The target is an AraC family transcriptional regulator from Providencia, possibly a single domain of it, and the binder is a nanobody.

Target: MIADCLENSRKAQLCWKFWALVTEYCKARRDVQFYAQKLAITPFYLSKITQDFFNDPPKALIDRQVVLEIKALHDVGKLSIKQIAEQLNFEDTSYLCCYFKRKTGMTLSEFKKYRHNNSRIKIN

Starting nanobody, numbered sequentially: EVQLVESGGGLVQAGGSLRLFCAASGFTLSDYATAWLRQAPGKRREWVALISSKGITGYADSVKDRFTISRDNAKNTVSLQMNSLKPEDTAIYFCARGGGRTPSLWGQGTQVTVSS

The two are predicted to dock like this:
């Protein structure tokens, strides 16, 4: 990759495009190589520009968006853990729960309890 | 509450200037990348400018050399100076926080109208 030949405006454009692709595809594709290919750049270059612009490697940005999707579906309250796993293309509920715990430090049950305890609308 | 509020839009004649502001509350803007986007009537939303957490800036080709994004850390705001405005710059302008632990954060937008 010719990283030194890219202008700051081009690097910023790639970072924005990466962010947009992640929000579009993270339910199905979580591998960095997919996003790098969509942007027509190497995974090494993608890693460099996301570190420069977002202070995070691209995998962290992808995983963070997946966690946000899990939280959003869980907060609706109408889906079982199995249905959430299905909508987000996790192999099963065990993998989803393990993924969430690994990325957030808490279980989905703990997250629900934490949100309930910190919601003045529901408690008050 | 975490939010972004845009301001500074209005009606201006072609060739004129406007400065837009994006004020953040509930978080520190300099911990994130911040983008300006715009959406013209009947068009899809397009990227305009971005400032990284480290202060590195970048612009869409259509606004390069006319628009300047900057951040005021003391006021927790990002601004967009828009010079040499053209009718095609007419749009609702939004600011957005990038790379977040929460859903993408957007303001309500501010209307910019450039008359010929």
């Amino acid at each position: 990759m010719i990283a030194d030949c890219l202008e700051n405006s081009r690097k910023a454009q790639l970072c924005w495009k990466f962010w947009a692709l992640v929000t579009e595809y993270c339910k199905a594709r979580r591998d960095v190589q997919f996003y790098a290919q969509k942007l027509a750049i190497t995974p090494f270059y993608l890693s460099k520009i996301t570190q420069d612009f977002f202070n995070d490697p691209p995998k962290a940005l992808i995983d963070r968006q997946v966690v946000l999707e899990i939280k959003a579906l869980h907060d609706v309250g109408k889906l079982s853990i199995k249905q959430i796993a299905e909508q987000l293309n996790f192999e099963d509920t065990s993998y989803l729960c393990c993924y969430f715990k690994r990325k957030t430090g808490m279980t989905l049950s703990e997250f629900k309890k934490y949100r309930h305890n910190n919601s003045r609308i529901k408690i008050n | 509450e975490v939010q972004l509020v845009e301001s500074g839009g209005g009606l201006v004649q072609a060739g004129g200037s406007l400065r837009l502001f994006c004020a953040a509350s509930g978080f520190t803007l300099s911990d994130y990348a911040t983008a300006w986007l715009r959406q013209a009537p009947g068009k899809r939303r397009e990227w305009v400018a971005l400032i990284s957490s480290k202060g590195i800036t970048g612009y869409a080709d259509s606004v390069k050399d006319r628009f300047t994004i900057s951040r005021d850390n003391a006021k927790n705001t990002v601004s967009l100076q828009m010079n040499s405005l053209k009718p095609e710059d007419t749009a609702i302008y939004f600011c957005a926080r990038g790379g977040g632990r929460t859903p993408s954060l957007w303001g309500q937008g501010t209307q910019v109208t450039v008359s010929s």

The target site is mostly helical, spanning K11 to T23, D52 to F54 and R64 to L68, with loop residues including S9, N55 and D56. All structures and binding verdicts here come from computation, not experiment. Replacements are always in the binder, and each variant is compared with the parent sequence, the best design so far.

Problem: What do L50->W and K54->N in CDR2 do alongside A96->M and G98->V in CDR3?

Solution: The variant is inferior by the score, so the start remains the parent. Neither is placed reliably on the target, leaving no contacts to explain the difference.

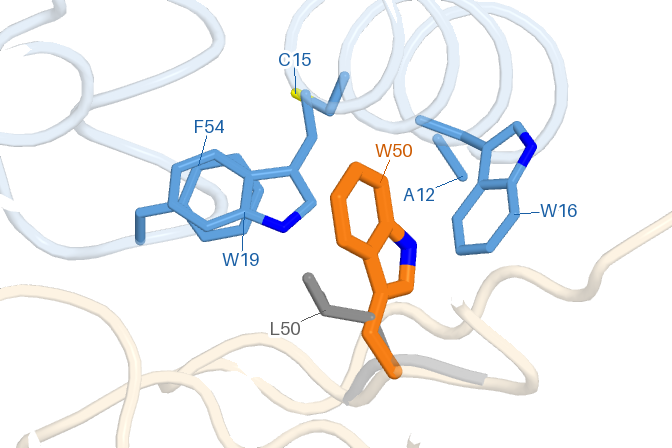
L50->W is overlaid near target W16 and W19, with the old side chain gray, the new one orange and target residues blue. Dashes in these pictures mark polar contacts in a single prediction; some don't hold up in repeat predictions, and the text doesn't count them.

Problem: How do A35->V in CDR1, G58->Q in CDR2 and S104->Y in CDR3 fare?

Solution: They come out behind in the prediction and are dropped. All add bulk, but docking remains too uncertain to suggest a cause.

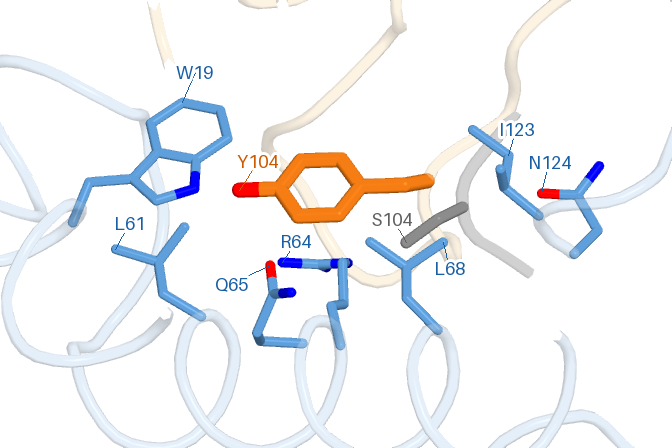
S104->Y is overlaid near target W19, R64 and L68.

Problem: What follows from I56->E in CDR2 with R101->G and T102->A in CDR3?

Solution: Computed binding goes up, and this becomes the parent. A credible complex appears, with the backbone of binder G101 hydrogen bonding to target D56 and that of A102 to target R64. Binder E56 only grazes target N8, D52 and F53. Smaller side chains may let CDR3 bring its backbone close, though no replacement is isolated.

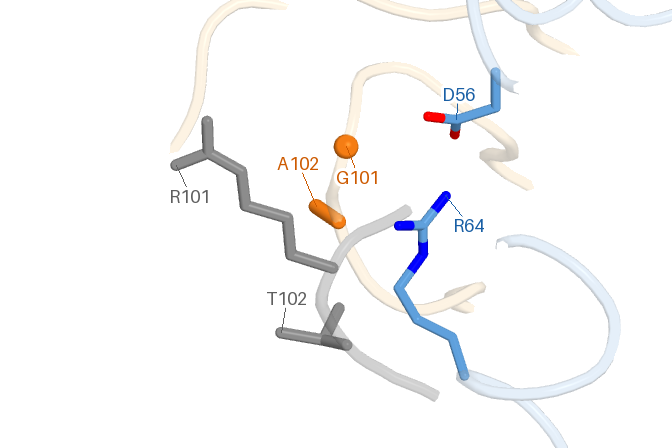
R101->G and T102->A are overlaid beside target D56 and R64.

Problem: What if CDR3 takes G99->Y, G100->R, A102->M and P103->G?

Solution: Together they are predicted to impair binding greatly, and the parent stands. Docking becomes unreliable, whereas binder G100 had backbone hydrogen bonds to target F54 and D56, A102 bonded to target R64, and P103 rested on target L68. Larger side chains may crowd this close approach.

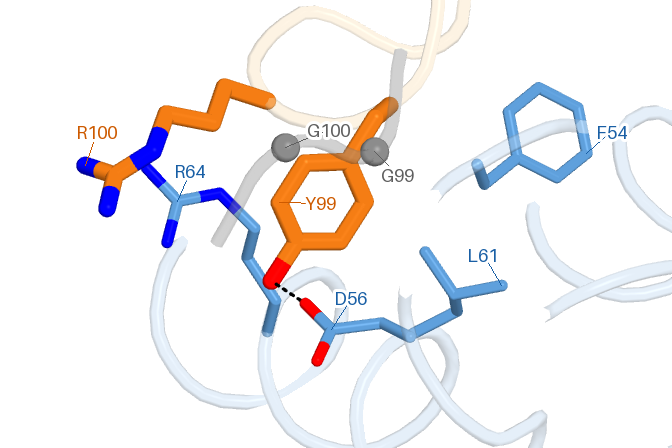
G99->Y and G100->R appear with target F54, D56, L61 and R64.

Problem: How does G58->T in CDR2 combine with R97->W, G101->E and P103->T in CDR3?

Solution: The variant falls far behind in the prediction and is discarded. No dependable complex remains. Glutamate at binder 101 could repel target D56, the glycine's former hydrogen-bond partner, although the other replacements may contribute.

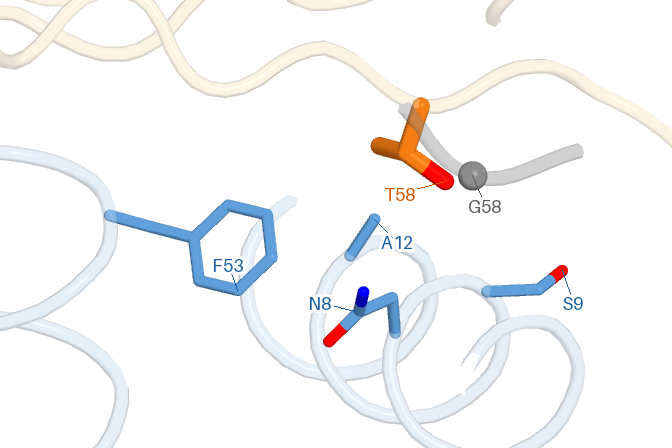
G58->T appears with target N8, S9, A12 and F53.

Problem: What comes of D31->S in CDR1, T57->A in CDR2, and A96->V and S104->P in CDR3?

Solution: This variant is superior by the score, and all four carry forward. Binder 104 gives up a hydrogen bond to target W19, but as proline it lies against both W19 and L68. V96 keeps alanine's contact with W19, while positions 31 and 57 stay peripheral. Fuller nonpolar contact plausibly accounts for the shared gain.

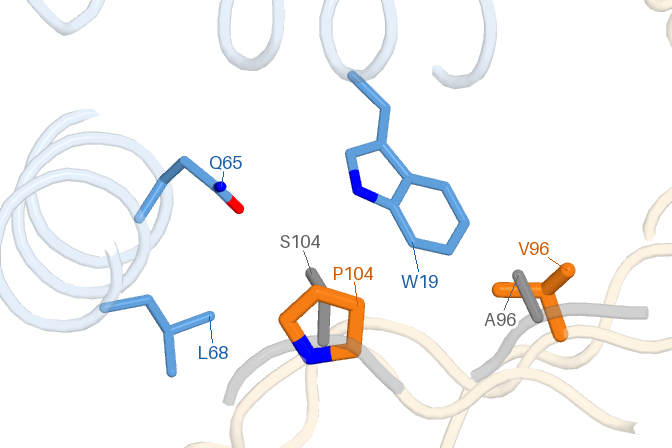
S104->P and A96->V appear with target W19, Q65 and L68.

Problem: What about A33->L in CDR1, S52->Y in CDR2, and G100->P and P103->R in CDR3?

Solution: Computed binding goes down sharply, so the parent is kept. The variant has no trustworthy placement. Binder A33 and S52 already fit against target F54 and F53, respectively, perhaps leaving little spare room, and proline removes the backbone NH at binder 100.

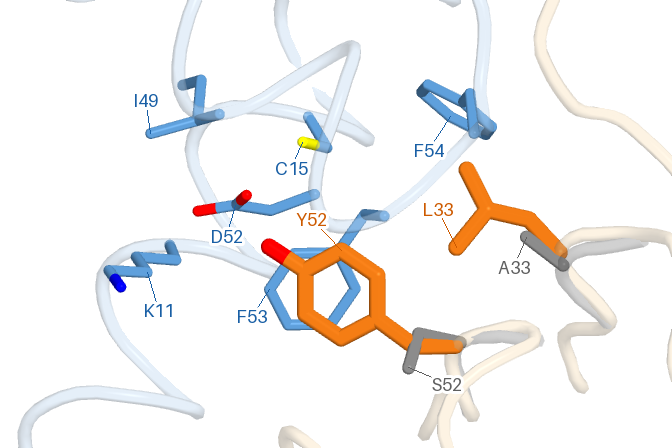
S52->Y and A33->L are laid onto the parent complex near target F53 and F54.

Problem: What is the effect of Y59->E in CDR2 with G100->A in CDR3?

Solution: The pair is predicted to impair binding and is not retained. Binder A100 preserves the backbone bonds to target F54 and D56, but position 59 loses its backbone bond to target S9. That loss may be responsible, though a cost from alanine cannot be excluded.

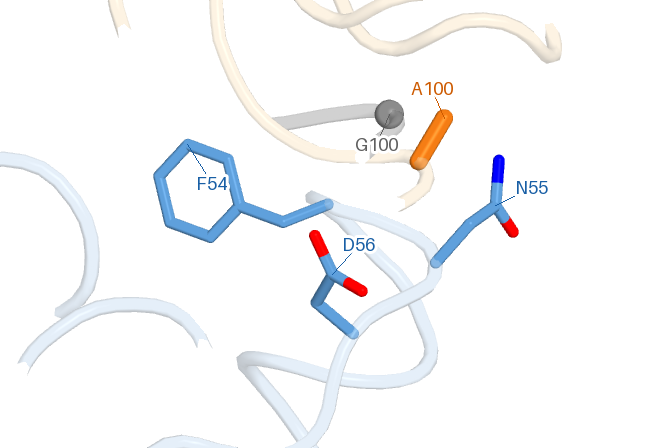
G100->A appears with target F54, N55 and D56.

Problem: Where does K54->R in CDR2 lead with V96->A, G98->L and P104->T in CDR3?

Solution: The result is far inferior by the score and is set aside. Its position on the target is uncertain. Replacing binder V96 and P104 may thin the nonpolar cover on target W19 and L68, while leucine may not fit where G98 skimmed target W19 and F54.

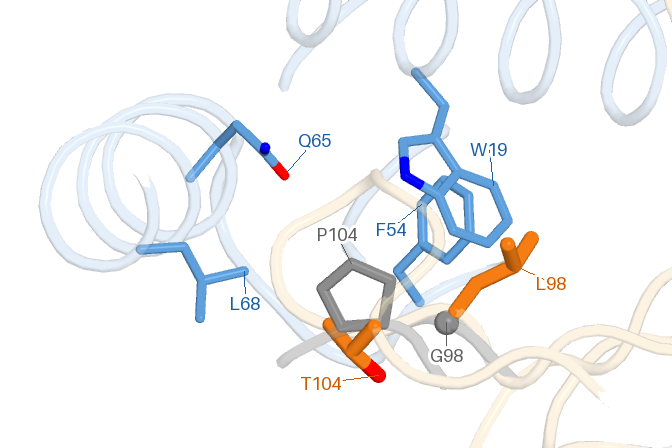
P104->T and G98->L are laid onto the parent complex near target W19, F54 and L68.

Problem: How does CDR3 respond to G98->E, G101->P and A102->G?

Solution: Computed binding drops steeply, leaving the parent unchanged. No convincing complex forms. Proline at binder 101 cannot donate a backbone hydrogen bond to target D56, and E98 would put a charge near the target's W19 and F54 rings. Either could matter.

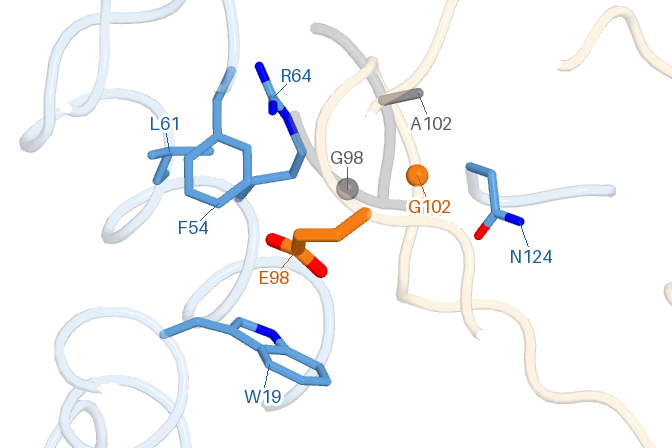
G98->E and A102->G appear with target W19, F54 and R64.

Problem: What happens when CDR2 receives L50->H, S52->F, A57->S and Y59->L?

Solution: They come out far behind in the prediction, and none is kept. The docking is no longer credible. Binder L50 lay against target A12 and F53, a nonpolar patch that may suit histidine less, and phenylalanine at 52 may crowd target F53.

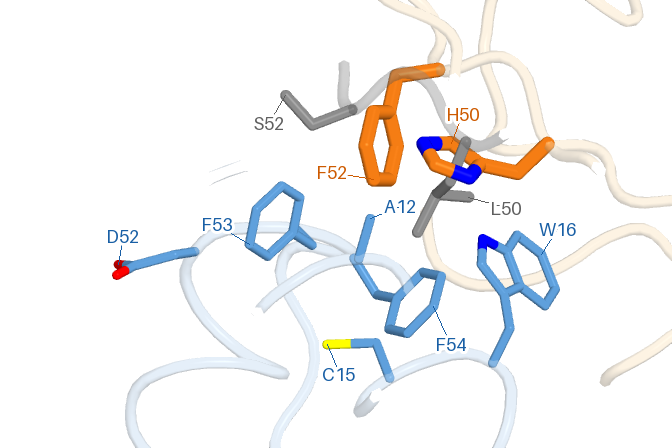
L50->H and S52->F appear with target A12, W16 and F53.

Problem: What do A57->V in CDR2 and G99->R and P104->M in CDR3 bring?

Solution: They are predicted to impair binding severely and are dropped. The nanobody cannot be placed with confidence. Arginine may be too large where binder G99 brushed target F54, D56 and L61, and flexible methionine may not reproduce proline's fit against target W19 and L68.

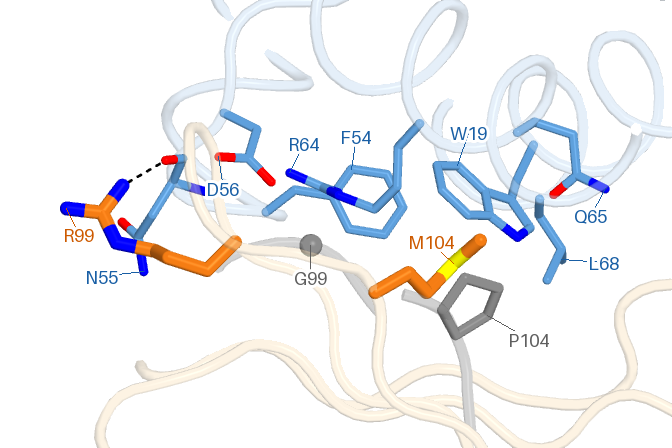
G99->R and P104->M appear with target W19, F54, D56 and L68.

Problem: How does Y59->T in CDR2 fare with G100->P and G101->S in CDR3?

Solution: By the score it is greatly inferior, and the parent stays. No reliable interface survives. All three binder positions had backbone bonds, 59 to target S9 and the glycines to the target's F54 to D56 stretch. Proline in particular could distort that geometry.

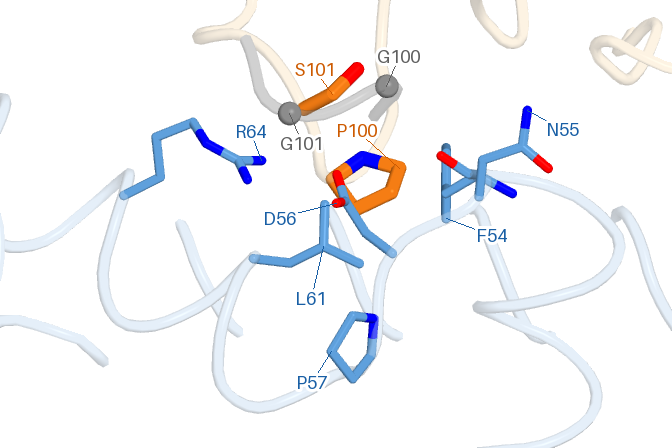
G100->P and G101->S are laid onto the parent complex near target F54, N55 and D56.

Problem: What if the only replacements are G100->W and G101->W in CDR3?

Solution: Computed binding goes down heavily, and both are discarded. Docking becomes doubtful, and here the cause lies within the glycine pair. Indole rings probably keep the binder backbone from reaching target F54 and D56.

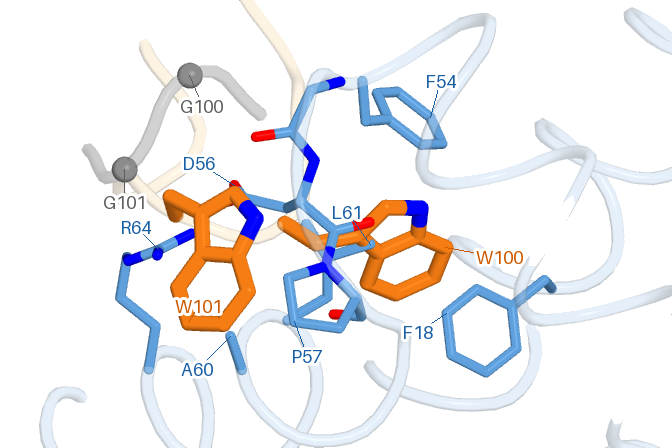
G100->W and G101->W appear with target F54, D56, P57 and R64.

Problem: What results from S52->N and S53->N in CDR2 with P103->F in CDR3?

Solution: The variant lands far behind in the prediction and is not adopted. Binder N52 keeps contact with target F53 and gains a hydrogen bond to the target D52 backbone, but position 53 loses its bond to target N55. F103 still touches target L68, while binder P104 no longer does. These losses may outweigh the new bond.

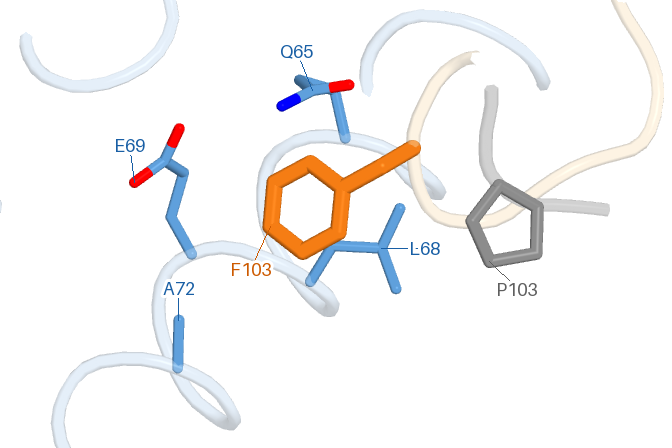
P103->F is overlaid near target Q65, L68, E69 and A72.

Problem: What about A33->L in CDR1 with G101->R and A102->Y in CDR3?

Solution: The set is predicted to impair binding badly, so the parent holds. The modelled complex is unreliable. Added bulk may disrupt binder A33's fit on target F54 or G101's backbone bond to target D56.

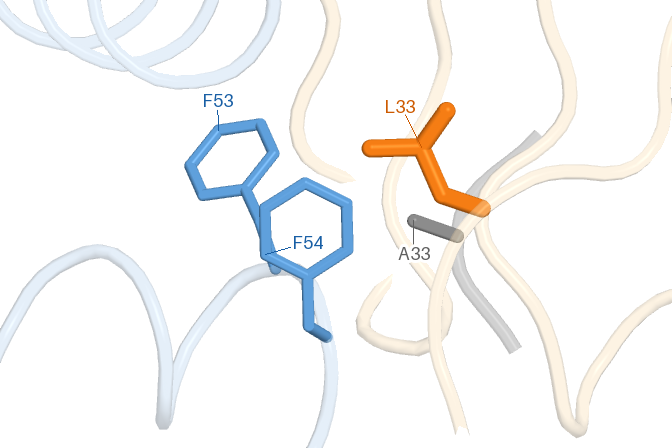
A33->L appears with target F53 and F54.

Problem: What do T34->V in CDR1 and G58->A in CDR2 do?

Solution: They come out ahead in the prediction and join the parent. Binder A58 sits against target A12, which glycine only grazed, while position 34 makes no steady contact in either form. The nanobody also shifts: its S31 backbone bonds to target N55, A33 meets target F53, and A35 meets target W19. Binder L37 leaves target W16, and W47 leaves target A12 and Q13. The gain may reflect this reseating as much as the added methyl group.

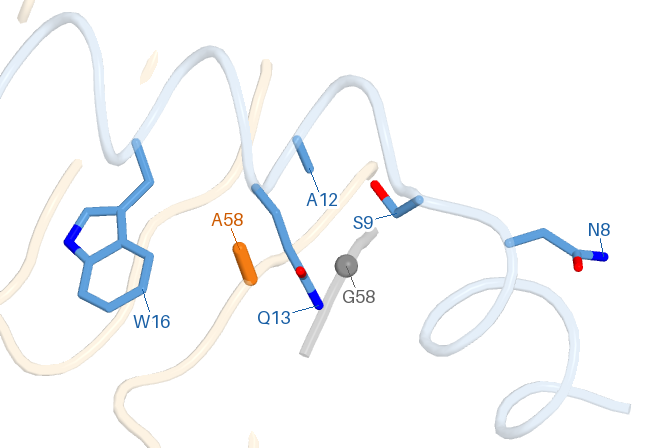
G58->A appears with target S9, A12, Q13 and W16.

This variant is the best overall, far superior to the start by the score, although its predicted interface is only moderately certain.

Final sequence: EVQLVESGGGLVQAGGSLRLFCAASGFTLSSYAVAWLRQAPGKRREWVALISSKGEAAYADSVKDRFTISRDNAKNTVSLQMNSLKPEDTAIYFCVRGGGGAPPLWGQGTQVTVSS

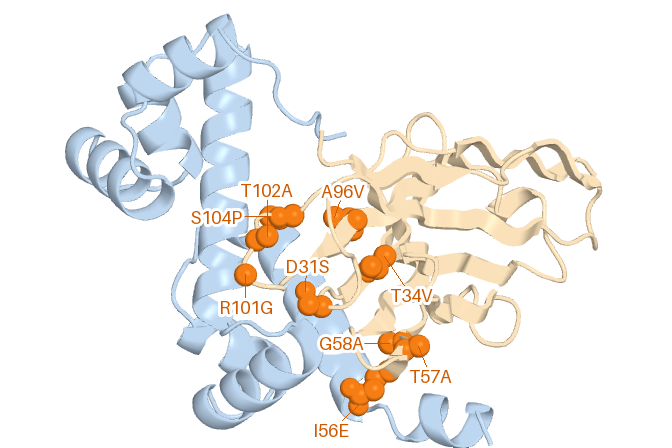
The whole final complex shows the target in pale blue, the binder in pale orange and side chains changed from the start as orange spheres.

The predictions favor compact nonpolar side chains around the target's aromatic and aliphatic residues. Binder A35 and V96 lie on target W19, A33 on F53 and F54, A58 on A12, and P104 on L68. Larger binder W47 and L50 cover target W16 and W19, with framework A60 also on W16 and small S52 on F53.

On the polar side, they favor glycine at binder 100 and 101, whose backbones bond to target D56 and, for G100, F54. Binder S53 and the S31 backbone bond to target N55. Binder K54 forms a salt bridge with target D52, as does binder E56 with target K11, though E56 also sits near the like-charged D52.

They disfavor bulky residues at binder 98 to 102, proline at 100 or 101, and large side chains at 33 and 52. Because replacements always come in groups, these preferences are firmer as a pattern than at any single position.